User: How can an antibody grip a site where acidic loops lie beside hydrophobic side chains and lysines, given that burying a charge without a partner is costly? The target is eukaryotic translation initiation factor 1b, isoform X2.

Target sequence: MSTIQNLQSFGTEDYIHIRIQQRNGRKTLTTVQGIADDYDKKKLVKAFKKKFACNGTVIEHPEYGEVIQLQGDQRKNICQFLLEVGIVKEEQLKVHGF

Starting antibody Fv: VH: QVKLVESGGGVVQPGRSLRLSCEASGFTFSDFEMHWVRQAPGKGLEWVAVIRRDGSNKYYADSVKGRFTISRDNSKNTVFMQMDSLRAEDTAVYYCHRGKRYSPSRLDYWGQGTLVTVSS VL: DIQMTQSPSTLSASVGDRVTITCRASQSMFAPPAWYQQKAGKAPKLLIYKTSSLQSGVPSRFSGSGSETDFTLTISSLQPDDVATYYCQQIHLGRATFGQGTKVEIK

Advisor: It has to compensate for the water it displaces. Every structure and outcome here is an in silico prediction from a model's assessment of the interface, with nothing measured. HC and LC mark the antibody's heavy and light chains, each numbered sequentially.

User: What does HC p.Arg53Gln do?

Advisor: It performs about the same in silico, so HC Arg53 stays. The mutation removes a positive charge from CDR-H2, but neither version is placed reliably on the target, leaving no contacts to interpret.

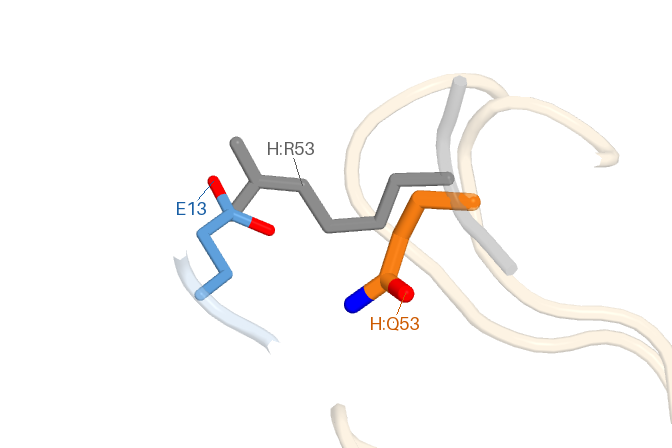
HC p.Arg53Gln near target Glu13, with the old side chain gray, the new one orange and the target blue. Each close-up shows one of several predicted models, with close polar atoms joined by dashes; the discussion ignores those that don't recur across predictions.

User: And HC p.Gly99Lys?

Advisor: This variant far outperforms the start in silico and becomes the best design so far. The antibody now adopts a well-defined pose, with HC Lys99 in CDR-H3 forming a salt bridge to target Asp38. Glycine has no side chain to offer, so the new charge plausibly anchors the loop.

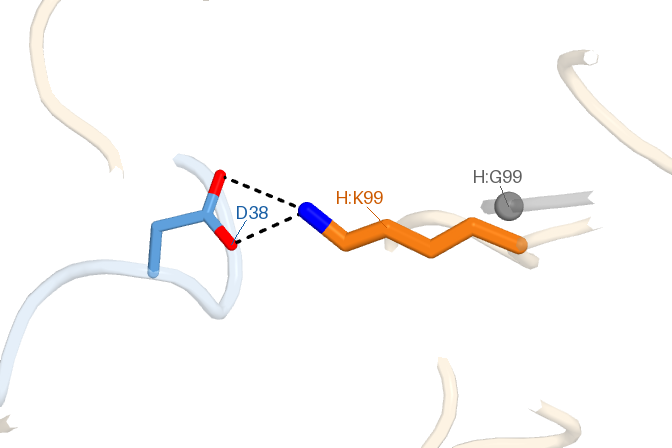
HC p.Gly99Lys beside target Asp38, with the old binder laid onto the new pose.

User: What about LC p.Phe30Tyr?

Advisor: It is expected to make little difference, and LC Phe30 is kept. Either ring in CDR-L1 rests against target Lys43, Leu44, Ala47, Phe81 and Val85, while the backbone hydrogen-bonds to that of target Asp40. The added hydroxyl finds no evident partner.

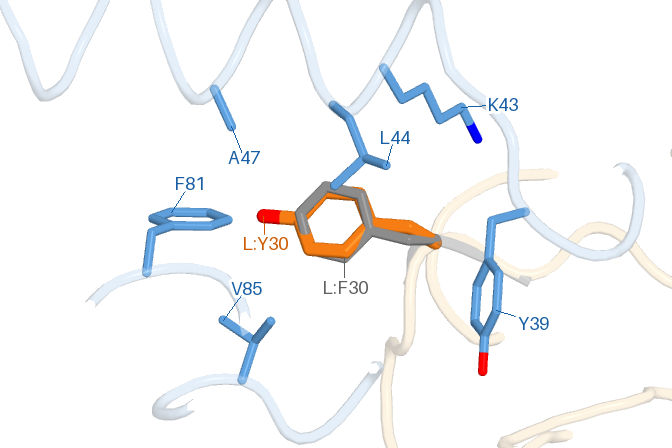
LC p.Phe30Tyr among target Lys43, Leu44, Ala47, Phe81 and Val85.

User: How does HC p.Tyr102Lys fare?

Advisor: It underperforms in silico and is dropped. The CDR-H3 tyrosine lies against target Gly34 and hydrogen-bonds to the backbone of target Glu13 and Gly34, whereas lysine only grazes target Asp37. Even on an acidic surface, charge apparently cannot replace that fit.

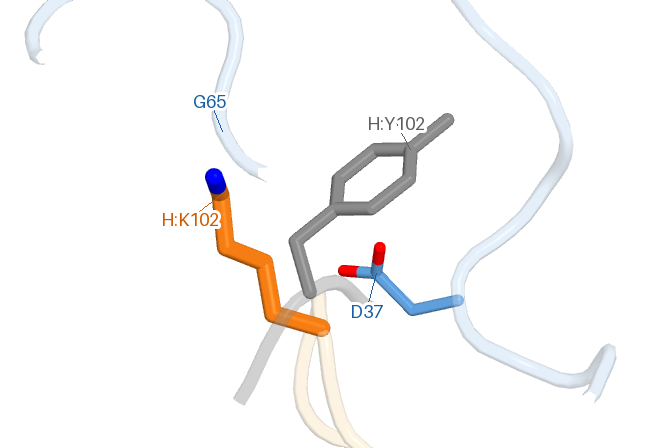
HC p.Tyr102Lys near target Asp37 and Gly65, with the old binder laid onto the new pose.

User: What happens with HC p.Tyr59Trp + HC p.Tyr102Phe?

Advisor: The pair is expected to hurt, so both tyrosines remain. In CDR-H2, HC Trp59 trades contact with target Phe10 and a hydrogen bond to target Asp14 for contact with target Lys89. HC Phe102 still meets target Gly34 but lacks the bonds to the target backbone, and the HC Lys99 salt bridge disappears. The hydroxyls may matter, though neither mutation can be blamed alone.

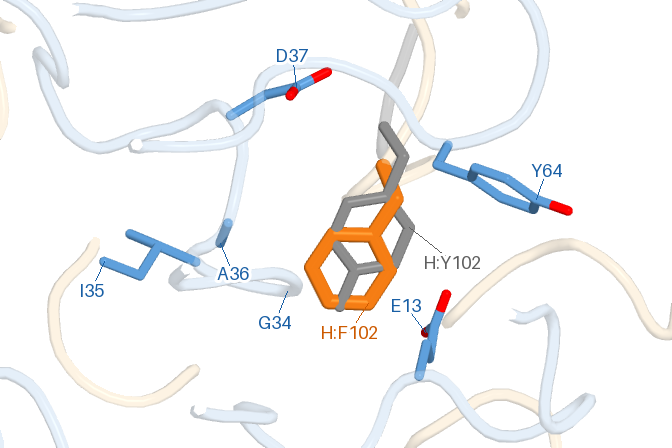
HC p.Tyr102Phe near target Glu13, Gly34 and Ala36.

User: And LC p.Ile91Phe?

Advisor: It outperforms the best design so far in silico and is carried forward. Both side chains in CDR-L3 contact target Asp38, and HC Arg101 now also meets target Ala36. The ring may fill the space better and help seat CDR-H3.

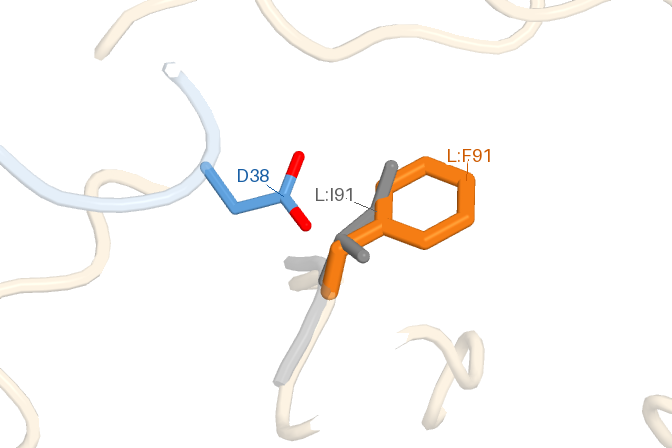
LC p.Ile91Phe beside target Asp38.

User: What about HC p.Ser105Gly + LC p.Pro32Phe?

Advisor: Together they are expected to help, and both are kept. In CDR-L1, proline only brushes target Asp38 and Asp40, while phenylalanine lies against target Tyr39 and Asp40 and makes a backbone-to-backbone hydrogen bond with target Asp38. Unlike proline, it has a backbone NH to donate. In CDR-H3, glycine gives up serine's hydrogen bond to target Asp38, and LC His92 loses its bonds to target Tyr39 and Gly86. The gains seem to outweigh these losses, but the credit cannot be divided.

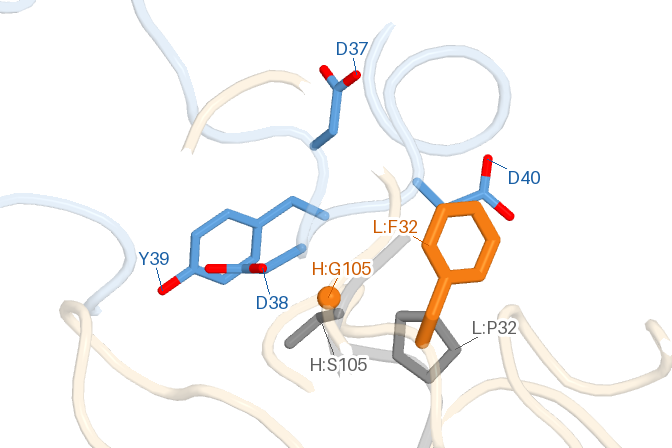
HC p.Ser105Gly + LC p.Pro32Phe around target Asp37, Asp38, Tyr39 and Asp40.

User: How does LC p.Phe91Val compare?

Advisor: Valine underperforms in silico, so phenylalanine stays. Contact with target Asp38 persists and HC Asn57 gains a hydrogen bond to target Asp14, so the contacts do not explain the decline. Valine may simply fill too little space.

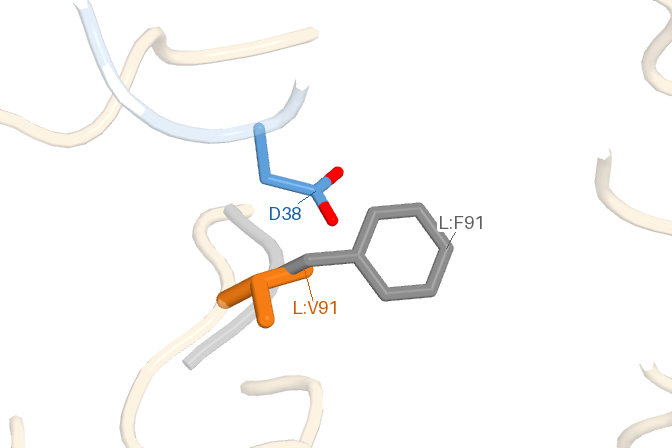
LC p.Phe91Val beside target Asp38.

User: And LC p.Phe91Thr?

Advisor: This is expected to hurt greatly and is set aside. Threonine still touches target Asp38 and adds a hydrogen bond to it. However, HC Asn57 and HC Arg101 lose bonds to the backbone of target Gly11 and Glu13, respectively, and HC Tyr102 leaves target Gly65. A small polar residue may support the heavy-chain loops poorly.

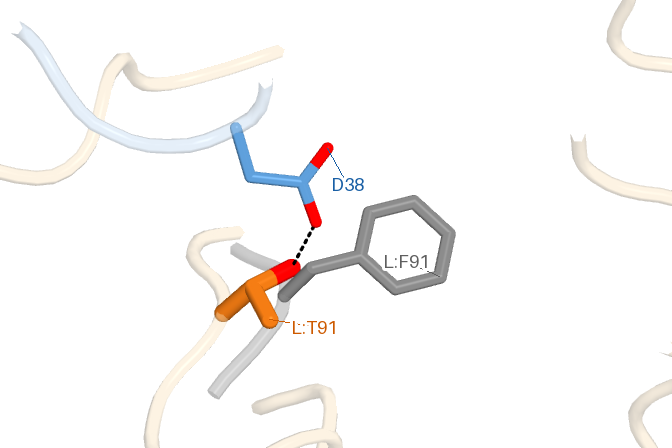
LC p.Phe91Thr beside target Asp38.

User: What does HC p.Lys99Arg do?

Advisor: The variant underperforms in silico, and lysine is retained. Both form the salt bridge with target Asp38, but neighbouring contacts shift, and HC Ser103 loses its backbone hydrogen bond to target Asp37. Arginine's broader tip perhaps nudges the loop out of place.

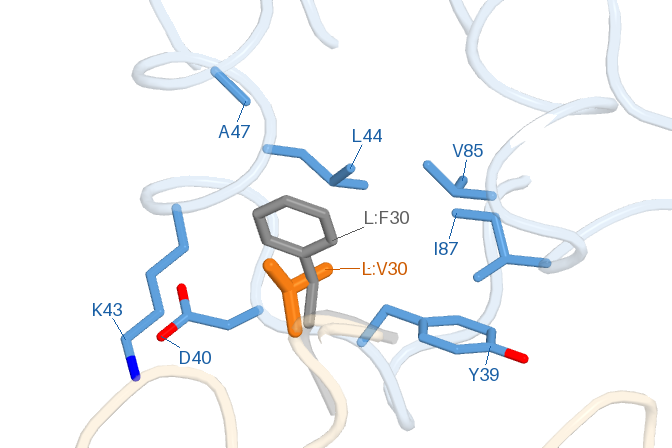
LC p.Phe30Val among target Tyr39, Asp40, Lys43 and Leu44.

User: Going back one variant, how does HC p.Tyr102Ser + LC p.Phe30Val compare with the same best design so far?

Advisor: It underperforms by a wide margin in silico, so neither mutation is kept. HC Ser102 only skims target Asp37, giving up tyrosine's hydrogen bond to target Gly34 and its contacts with target Tyr64 and Gly65. LC Val30 keeps the backbone bond to target Asp40 but no longer reaches target Ala47 or Phe81. Removing both rings probably leaves gaps, though their separate costs are unknown.

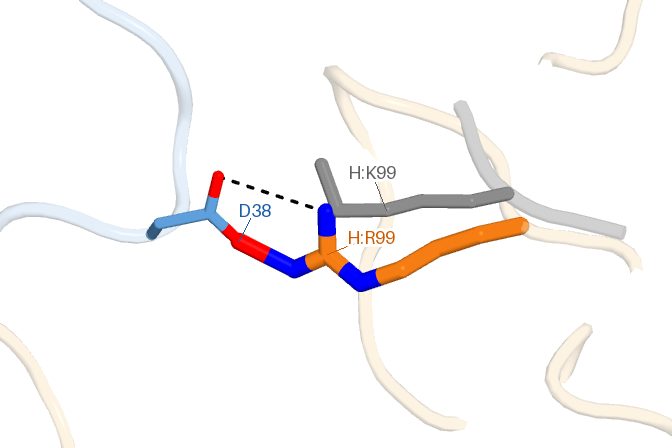
HC p.Lys99Arg beside target Asp38.

User: What about HC p.Arg101Phe?

Advisor: It is expected to hurt, so arginine stays. This CDR-H3 residue forms a salt bridge with target Asp14 and hydrogen-bonds to the backbone of target Glu13, Gly34 and Asp37. Phenylalanine retains only the contact with target Ala36, which suggests that this polar spot needs charge and hydrogen-bond donors.

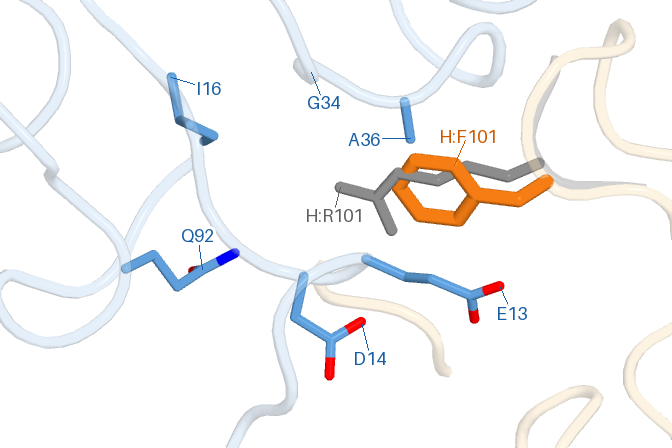
HC p.Arg101Phe near target Glu13, Asp14, Gly34 and Ala36.

User: And LC p.Phe91Trp?

Advisor: Tryptophan underperforms in silico and is not adopted. It still contacts target Asp38, but HC Tyr102 loses touch with target Gly65. Since isoleucine, valine and threonine also trail phenylalanine, the space seems to suit a single ring.

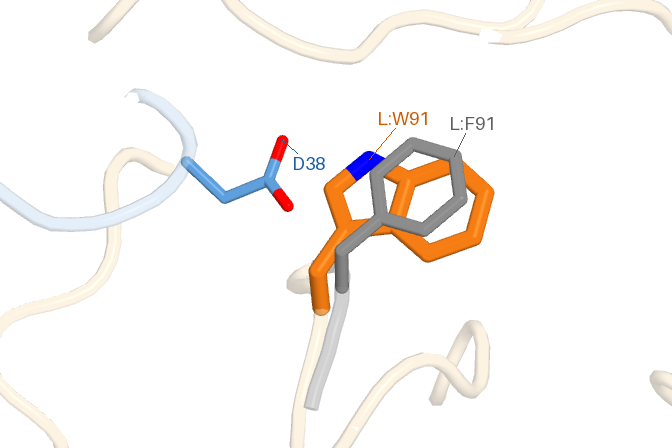
LC p.Phe91Trp beside target Asp38.

User: How does HC p.Tyr102Ile + HC p.Pro104Asp fare?

Advisor: The combination is expected to hurt and is dropped. Isoleucine makes only glancing contacts where tyrosine fits against target Gly34, Tyr64 and Gly65, and the hydrogen bond is gone. HC Asp104, like proline, scarcely reaches target Asp37. It might loosen CDR-H3 or repel that acid, but its effect is not isolated.

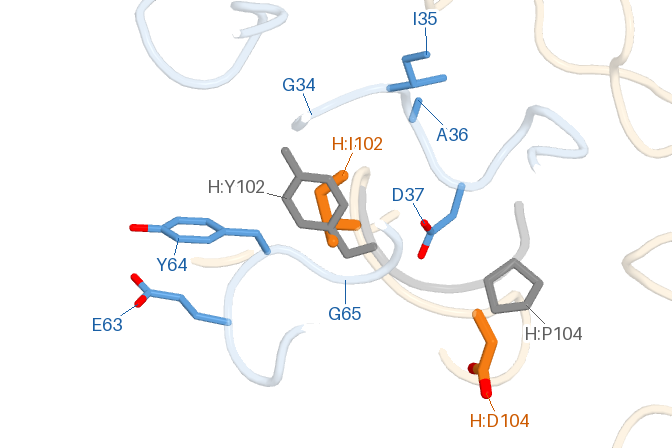
HC p.Tyr102Ile + HC p.Pro104Asp near target Gly34, Asp37, Tyr64 and Gly65.

User: What happens with HC p.Arg52Gln + LC p.Leu93Trp?

Advisor: This variant underperforms in silico, so neither is carried forward. Glutamine in CDR-H2 forfeits arginine's salt bridge to target Asp14, and HC Arg101 loses its own as well. In CDR-L3, tryptophan keeps the backbone hydrogen bond to target Tyr39 but shifts from target Ile87 toward Lys89, which LC Arg95 also approaches. Lost charge pairing and new repulsion could both contribute.

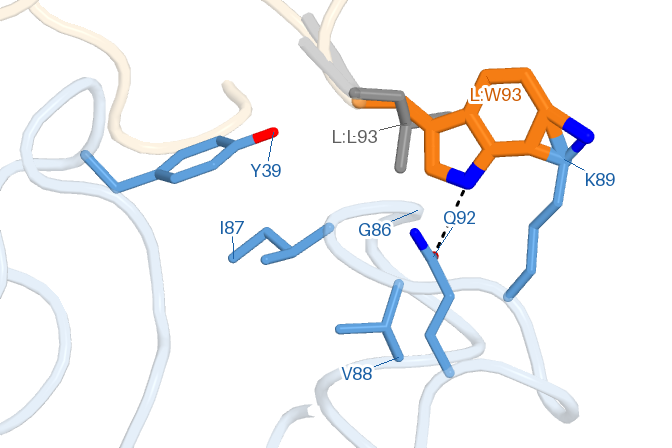
LC p.Leu93Trp near target Tyr39, Ile87, Val88 and Lys89.

User: Which design is best overall?

Advisor: The one carrying HC p.Gly99Lys + HC p.Ser105Gly + LC p.Pro32Phe + LC p.Ile91Phe, which far outperforms the start in silico and has a confidently predicted interface.

Final sequence: VH: QVKLVESGGGVVQPGRSLRLSCEASGFTFSDFEMHWVRQAPGKGLEWVAVIRRDGSNKYYADSVKGRFTISRDNSKNTVFMQMDSLRAEDTAVYYCHRKKRYSPGRLDYWGQGTLVTVSS VL: DIQMTQSPSTLSASVGDRVTITCRASQSMFAFPAWYQQKAGKAPKLLIYKTSSLQSGVPSRFSGSGSETDFTLTISSLQPDDVATYYCQQFHLGRATFGQGTKVEIK

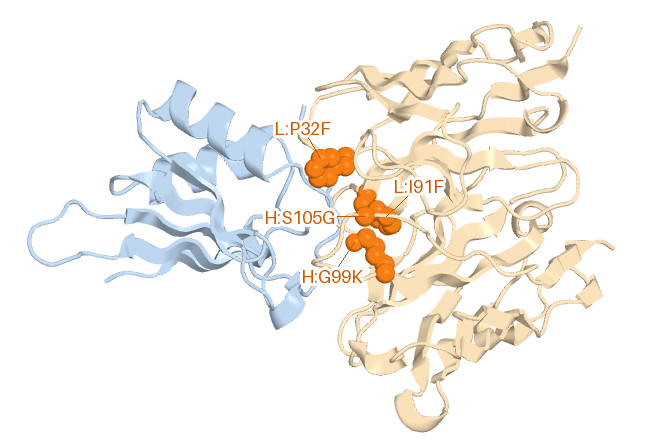
The final complex, with the target pale blue, the binder pale orange and side chains that differ from the start as orange spheres.

User: So what does this target want from a binder?

Advisor: The predictions favor well-placed positive charges: lysine at HC 99 for target Asp38, and arginine at HC 101, and probably HC 52, for target Asp14. They also favor tyrosine at HC 102 against the target backbone, phenylalanine at LC 91, and phenylalanine or tyrosine at LC 30 on the hydrophobic patch around target Leu44 and Phe81. LC Phe32 and HC Gly105 are favored as a pair.

They argue against smaller or larger side chains at LC 91, arginine at HC 99, replacing HC Tyr102, and stripping target Asp14 of its charged partners. An added charge or hydrogen bond is not expected to help when it costs the surrounding fit.